Engineer: The target is riboflavin synthase from Candidatus Marsarchaeota group 2: MFGEQPSPFAEHKRKHHLWSRCEALFTGLVEQLARVEGVEREGESLLLLIQTTKPLRNLRLGESISLNGACLTVVSVDGGKPRFELTPETIRRTCLSDLKTGDYVNVERSLRVGGRLGGHLVTGHVDCVGEIVSKEHHGKSAEMWVKIPTRLTPMMVEKGSIAVDGVSLTIVEIKRNAFSVWLIPHTLRNTTLGFKLPRDRVNIEVDIIAKYLKRFYYSTRGVSAHEPFGGSR

The starting design is an 81-residue minibinder: SELARFIRLARRLLRRMNRPPTIDDMRQFLRFLQDEADILERVLRRGGGDAQSRALRRRLARRRENIRELRRLIAEFERRQ

Computed backbone of the complex, before any changes:
Amino acid sequence: MFGEQPSPFAEHKRKHHLWSRCEALFTGLVEQLARVEGVEREGESLLLLIQTTKPLRNLRLGESISLNGACLTVVSVDGGKPRFELTPETIRRTCLSDLKTGDYVNVERSLRVGGRLGGHLVTGHVDCVGEIVSKEHHGKSAEMWVKIPTRLTPMMVEKGSIAVDGVSLTIVEIKRNAFSVWLIPHTLRNTTLGFKLPRDRVNIEVDIIAKYLKRFYYSTRGVSAHEPFGGSR
Amino acid sequence: SELARFIRLARRLLRRMNRPPTIDDMRQFLRFLQDEADILERVLRRGGGDAQSRALRRRLARRRENIRELRRLIAEFERRQ
Repeated sequence: MFGEQPSPFAEHKRKHHLWSRCEALFTGLVEQLARVEGVEREGESLLLLIQTTKPLRNLRLGESISLNGACLTVVSVDGGKPRFELTPETIRRTCLSDLKTGDYVNVERSLRVGGRLGGHLVTGHVDCVGEIVSKEHHGKSAEMWVKIPTRLTPMMVEKGSIAVDGVSLTIVEIKRNAFSVWLIPHTLRNTTLGFKLPRDRVNIEVDIIAKYLKRFYYSTRGVSAHEPFGGSR
Repeated sequence: SELARFIRLARRLLRRMNRPPTIDDMRQFLRFLQDEADILERVLRRGGGDAQSRALRRRLARRRENIRELRRLIAEFERRQ
């Protein structure tokens, strides 16, 4: 977890406190839907207890797991069920605080040796909360439009990658404050995107490759990273 | 293995995202993109024509475009130095 570390001084620290920085990688290929077994408040944080449908073999305290695209750390294990802490920063940056007991979440364990390389690079550092504005079915597939802050659409390109609730998707169309994706039957059957409806919220992570290219682009031109590119992409 | 090398390179890149890029960062990112493209090409040569293969081909095309764009940016950066 970690929106809290973007200070320059945190960047210069040696990696003595691995818990304070999430360096895990994900692919955006959701491994299972899991049920929220419990939600408890602990001060300004929330604790989520998760019941998976497939056992998490060799689950370790401190392991990074993506829940709906947010990188979280296993803080305890209760009867084989991992528990996660949602820090105030995570609550602010994601829609995970919307979760109630009985809800389902997308689960992906961090990329491991022997894992398959699919999807795209997903960090689990959510950029914003998006809102589903439409979901139109076309046979067994669907076209979904998601509204997001206008500051993020310049970092996107048609046919580029995006993570929605931790699901790696290809962008179809981009508007000033929204984008569309195509949901194939597998995604609709096996992820939150199958049951989330218009007005539901989703976690959004813009492709890290696009972010890095934008930083290089602005660095070479001496302009703010918030300045949009000219013209359509 | 190739996957393990890719994971190590990706982790190094992620650690650098918290500061303004230098020319060395740009060159390392270029190597990262080139390595990912090489891995995707090898995987695609072995794979079938399923939906996963189509997604990987799209990813490869995007990485090749990213590589071209990054080379242009590095050249601009070097001219301004």

Where do they meet?

Analyst: The binder's three helices cover a largely hydrophobic target helix bearing I208, I209, Y212, L213 and F216, along with target loops around L25, L121 and K159. All structures and binding effects here are computed, not measured. Each design modifies the best so far, called the template.

Engineer: Binder R19 hydrogen-bonds through its backbone to target R215, and binder L70 rests against target L213 and F216. Is R19K/L70Y a gain, a loss or neutral for binding?

Analyst: Neutral, by prediction. Both replacements keep those contacts, though a few others disappear, including binder F29 against target L213. The template stays.

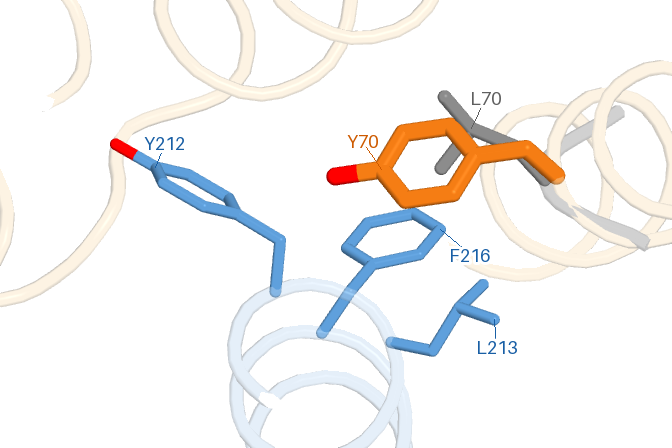
L70Y is shown by target Y212, L213 and F216, with the old side chain gray, the new orange and the target blue. In every panel, a dashed line is a polar contact in that particular model; the text follows the consensus of the predictions, so the two can differ.

Engineer: Binder R11 touches target L25, while binder R63 meets target I209 and forms a salt bridge with D207. Is R11L/R63K likely to harm binding?

Analyst: Yes, a large loss is predicted. No reliable bound arrangement emerges, so neither the cause nor the responsible change is identifiable.

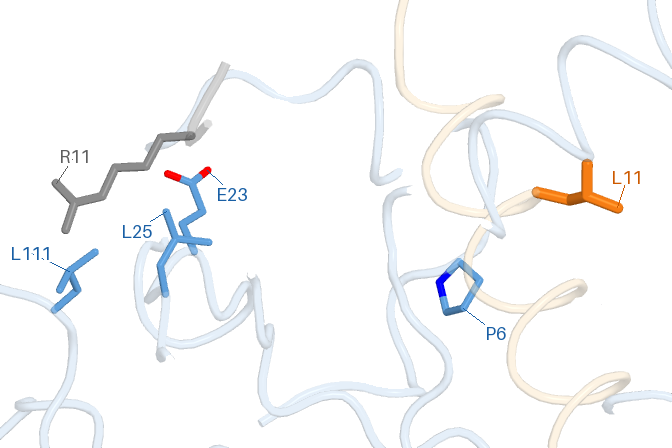
R11L is overlaid on the earlier pose near target E23, L25 and L111.

Engineer: Binder N18 has no lasting contact, and binder Q52 grazes target R116. Would you expect N18Y/Q52L to loosen the hold?

Analyst: No, the modelled hold is about the same. Binder Y18 only brushes target F229, and L52 finds no partner. A new hydrogen bond from binder R11 to target E23's backbone brings no evident benefit.

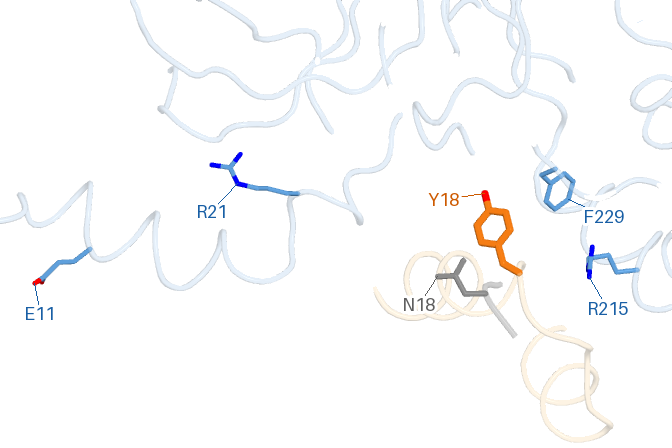
N18Y is shown with target R215 and F229.

Engineer: How would you label R19A/V43R? Binder R19 makes that backbone bond from a loop, and V43 in helix 2 has no stable target contact.

Analyst: A predicted gain, and it becomes the template. Binder A19 keeps the bond, which needs no long side chain. Binder R43 hydrogen-bonds to target L117's backbone, despite the like charge of target R116 nearby. That added bond may help, but the changes aren't separated.

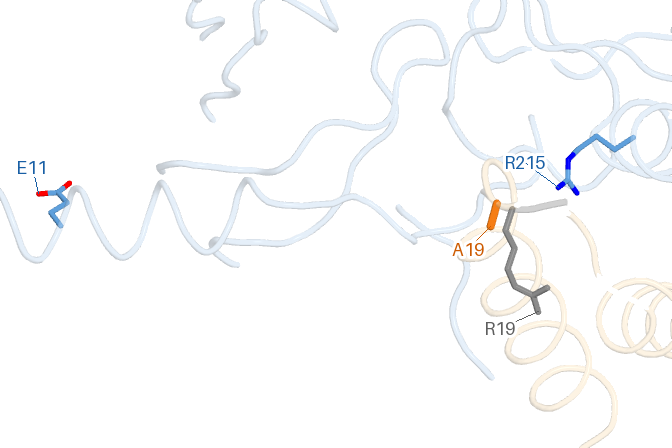
R19A is shown with target E11 and R215.

Engineer: Binder L13, in helix 1, lies against target Y212 and makes a backbone hydrogen bond to it. Is L13W likely to be harmful?

Analyst: Yes, predicted binding weakens. Tryptophan keeps both contacts and reaches target F216, but binder D25 loses F216 and binder F32 loses target I209. The bulky ring may displace helix 2.

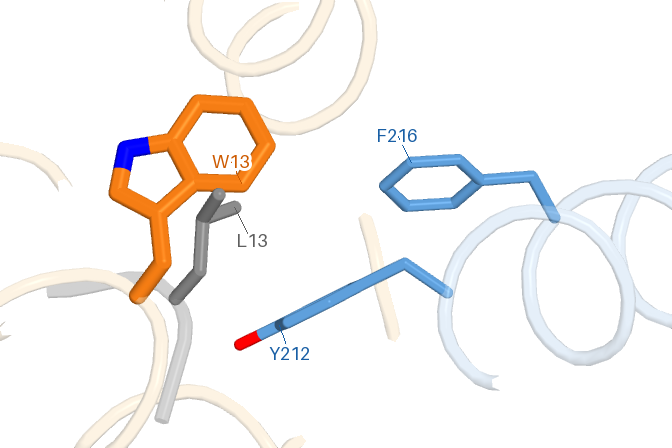
L13W is shown with target Y212 and F216.

Engineer: In binder helix 3, E69 skims target L213 and R80 skims target T220. Would E69M/R80I loosen the hold?

Analyst: Yes, sharply, in the prediction. The binder can't be placed with confidence, and such light original contacts don't explain why.

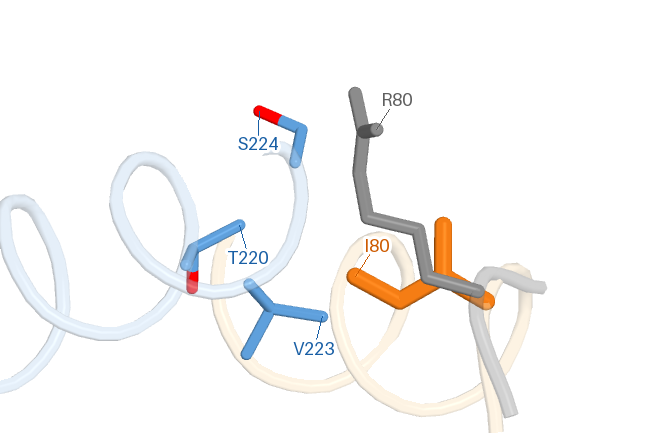
R80I is overlaid on the earlier pose near target T220, V223 and S224.

Engineer: Take R80L alone, replacing that same light touch on target T220. Gain, loss or neutral?

Analyst: A computed loss, although leucine settles against T220. This end of the helix may prefer a polar side chain.

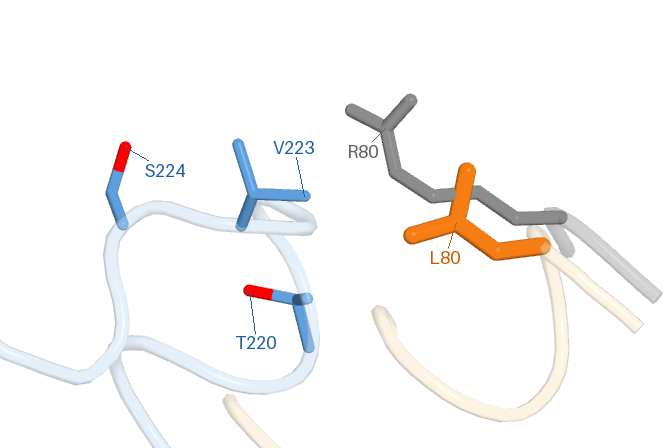
R80L is shown with target T220, V223 and S224.

Engineer: Binder A10, in helix 1, sits against target L25 and L121. Is A10H likely to hurt?

Analyst: No, it is predicted to help, and joins the template. Histidine contacts target I208 and hydrogen-bonds to Y212. Binder F6 shifts from target L117 to L25, L121 and Y212, while binder L3 and I7 lose target G115 and L111, respectively. A ring that both packs and bonds plausibly seats the helix better.

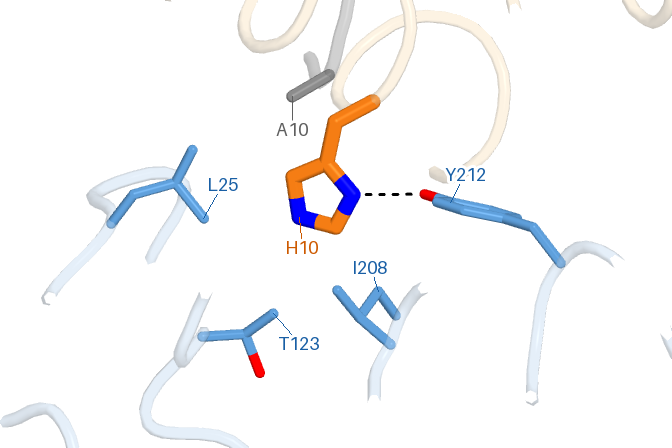
A10H is shown by target L25, T123, I208 and Y212, with the old binder overlaid on the new pose.

Engineer: Binder R59, in helix 3, hydrogen-bonds to the backbone of target L117 and G119. Would you expect R59T to loosen the hold?

Analyst: No, the predicted hold is much the same. Threonine loses those bonds, while binder H10 picks up target T123. The bonds seem dispensable, but the template keeps R59.

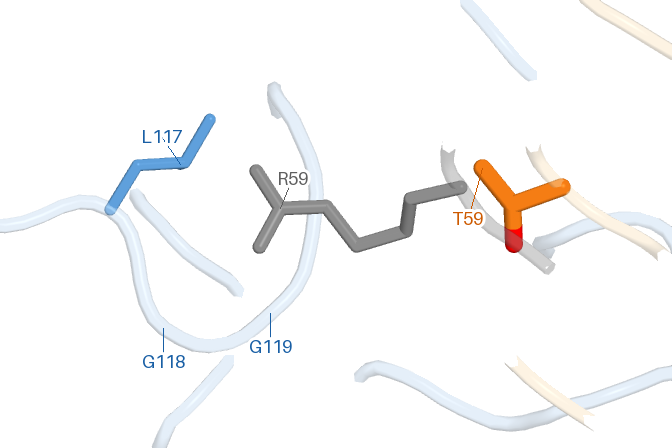
R59T is shown with target L117, G118 and G119.

Engineer: Binder D25, in helix 2, just reaches target F216. What label does D25E get?

Analyst: Neutral, as modelled. Glutamate has no persistent contact, binder M26 loses target T220, and binder R16 nears the like-charged target R215. Position 25 looks peripheral.

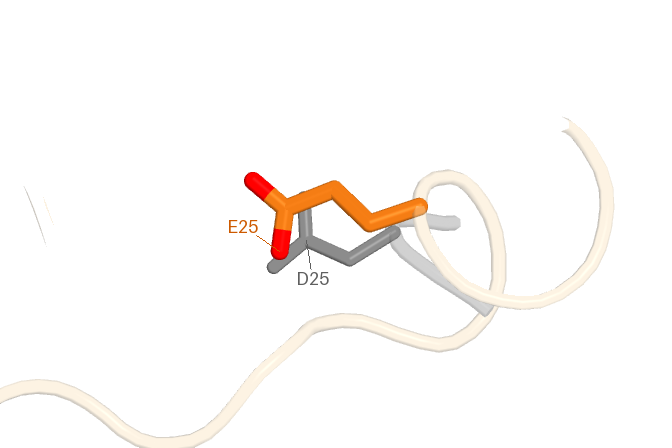
D25E is shown with no target residue close enough to draw.

Engineer: Binder N66, in helix 3, leans on target L213. Is N66L likely to be harmful?

Analyst: Yes, weaker binding is predicted. Leucine still touches L213 and would seem to suit that hydrophobic neighbor, so the contacts leave this unexplained.

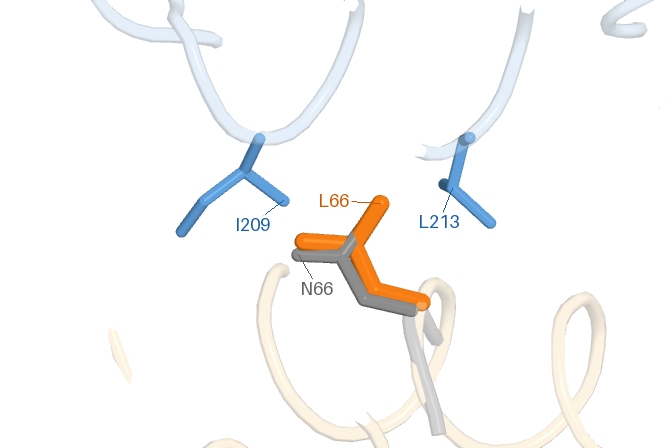
N66L is shown with target I209 and L213.

Engineer: In the binder's loop, M17 grazes target R215 and P21 meets target R215, F216 and S219. Binder N66 touches target L213, and binder R80 now contacts target T220 and bonds to its backbone. Would M17F/P21M/N66D/R80N loosen the hold?

Analyst: Yes, the predicted loss is large, with no dependable placement. Removing the loop's proline or putting a charge beside L213 could contribute, but no single change can be blamed.

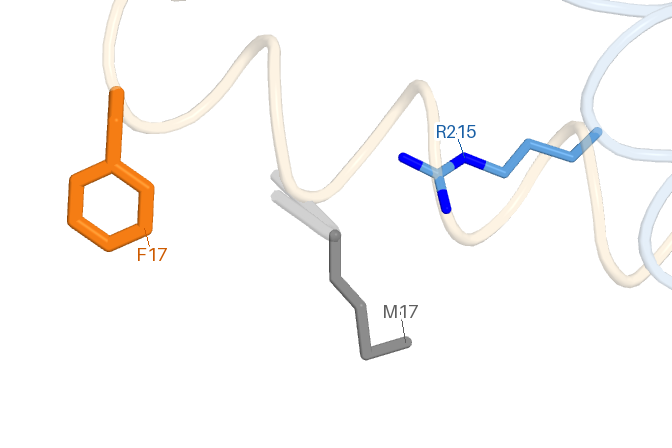
M17F is overlaid on the earlier pose near target R215.

Engineer: Binder L13 touches target Y212, and its backbone now bonds to target R215. Is L13E a gain, a loss or neutral?

Analyst: A large predicted loss, even though glutamate still touches Y212 and forms a salt bridge with R215, and binder F6 gains target I208. Burying a charge beside aromatic rings probably costs more than the bridge repays. Together with L13W, this suggests a need for a medium-sized hydrophobic residue.

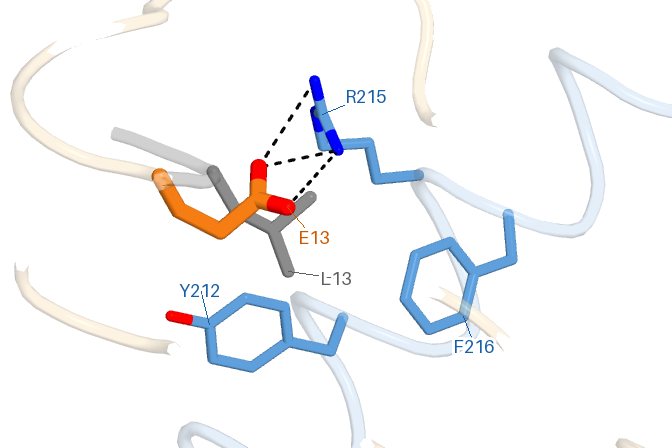
L13E is shown with target Y212, R215 and F216.

Engineer: Binder L3, in helix 1, contacts target L111, while I39 in helix 2 has no regular partner. Is L3F/I39Q likely to harm binding?

Analyst: No, it is predicted to be neutral. Phenylalanine spans target L111 and L117, binder Q39 stays unengaged, and binder F6 gains target I208. The added contacts bring no clear advantage, so the template stands.

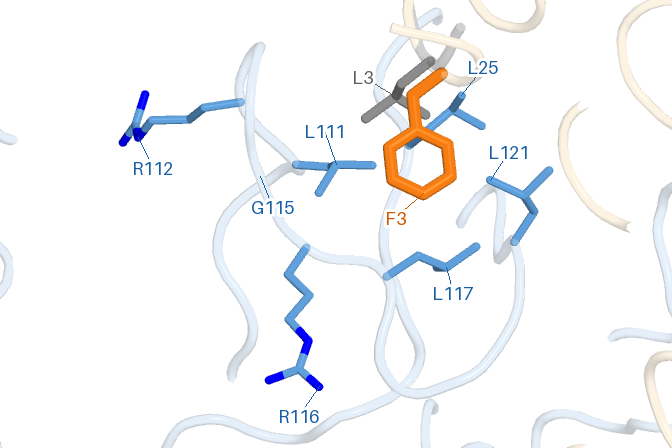
L3F is shown with target L111, L117 and L121.

Engineer: Binder S1 has no firm contact, L3 touches target L111, I7 touches target L25, and L73 in helix 3 meets target F216 and Y217. Would S1D/L3F/I7L/L73I loosen the hold?

Analyst: No, the modelled hold tightens, and all four enter the template. Binder D1 brushes target V113 and G114, F3 adds target L117, and L7 and I73 keep their predecessors' partners. Binder R11 gains a bond to target E23's backbone, while binder M26 loses target T220. The hydrophobic fit may be better, but no change is isolated, and L3F also appears in a neutral design.

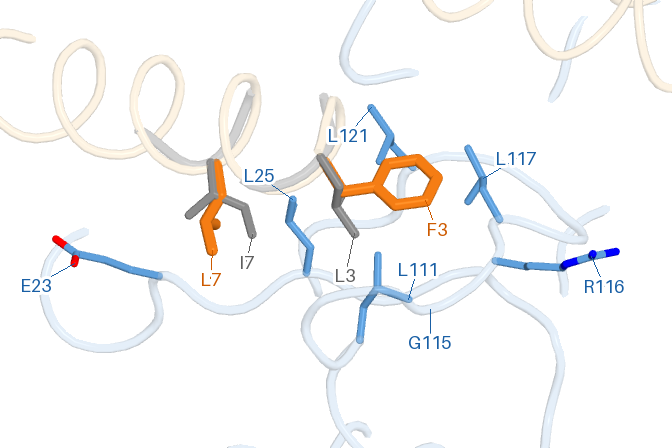
L3F and I7L are shown with target E23, L25, L111 and L117.

Engineer: Binder Q52, in helix 3, now has no sustained contact. How would you label Q52E?

Analyst: Neutral, by prediction. Glutamate doesn't engage the target either, which probably explains the indifference.

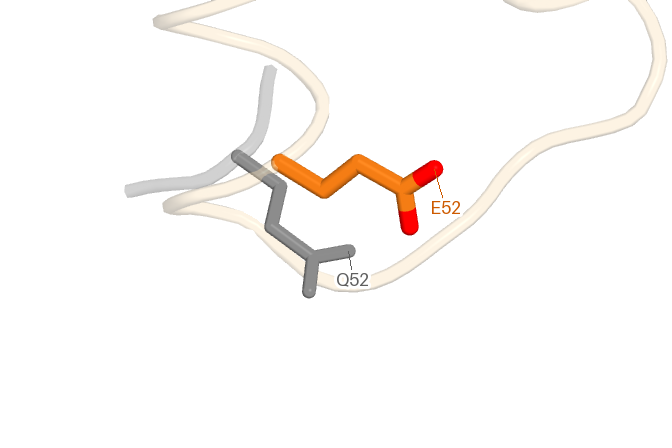
Q52E is shown with no target residue near enough to draw.

Engineer: Binder R63, also in helix 3, rests on target I209. Is R63Y likely to be harmful?

Analyst: No, computed binding is about the same. Tyrosine keeps that contact, while binder F29 loses target L213. The ring can apparently stand in for arginine's hydrocarbon stretch.

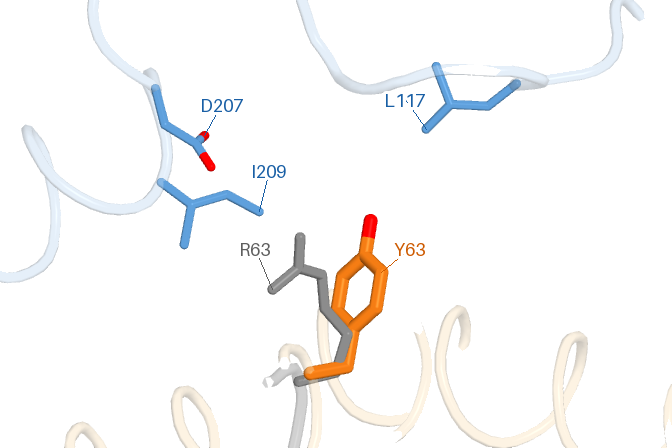
R63Y is shown with target L117, D207 and I209.

Engineer: Which design is best overall?

Analyst: The one carrying S1D/L3F/I7L/A10H/R19A/V43R/L73I. It has a confidently modelled interface and is predicted to bind far better than the start: DEFARFLRLHRRLLRRMNAPPTIDDMRQFLRFLQDEADILERRLRRGGGDAQSRALRRRLARRRENIRELRRIIAEFERRQ

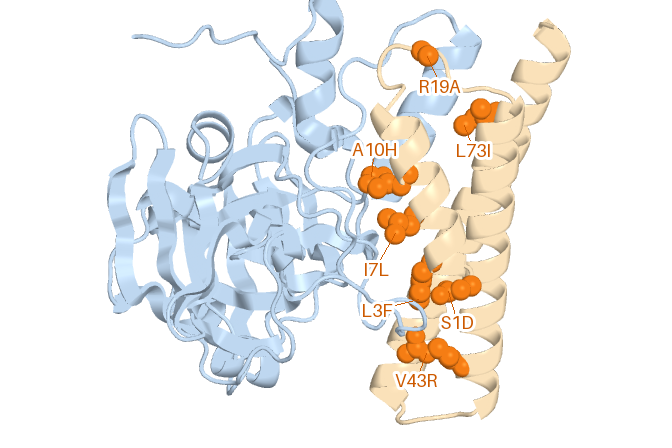
The final complex shows the target pale blue and the binder pale orange, with side chains that differ from the start as orange spheres.

Engineer: What does this target want from a binder?

Analyst: The predictions favor hydrophobic cover for the target helix from I209 to Y217, supplied by binder L13, P21, F29, L33, L70 and I73. Binder F3, F6 and L7 cover the target's loop leucines. At binder position 10, histidine bonding to target Y212 is the only gain traced to a single change.

Polar contacts surround that core: binder R11 and R15 pair with target E23, binder R62 bonds to target K159 and S161, and the binder's backbone at position 19 meets target R215. Positions 25, 52, 59 and 63 each tolerate a substitution.

The predictions argue against tryptophan or glutamate at binder position 13, and leucine at 66 or 80, where the original polar residues fare better. They also strongly disfavor R11L/R63K, E69M/R80I and M17F/P21M/N66D/R80N as combinations. An extra contact or salt bridge is not enough by itself to improve predicted binding.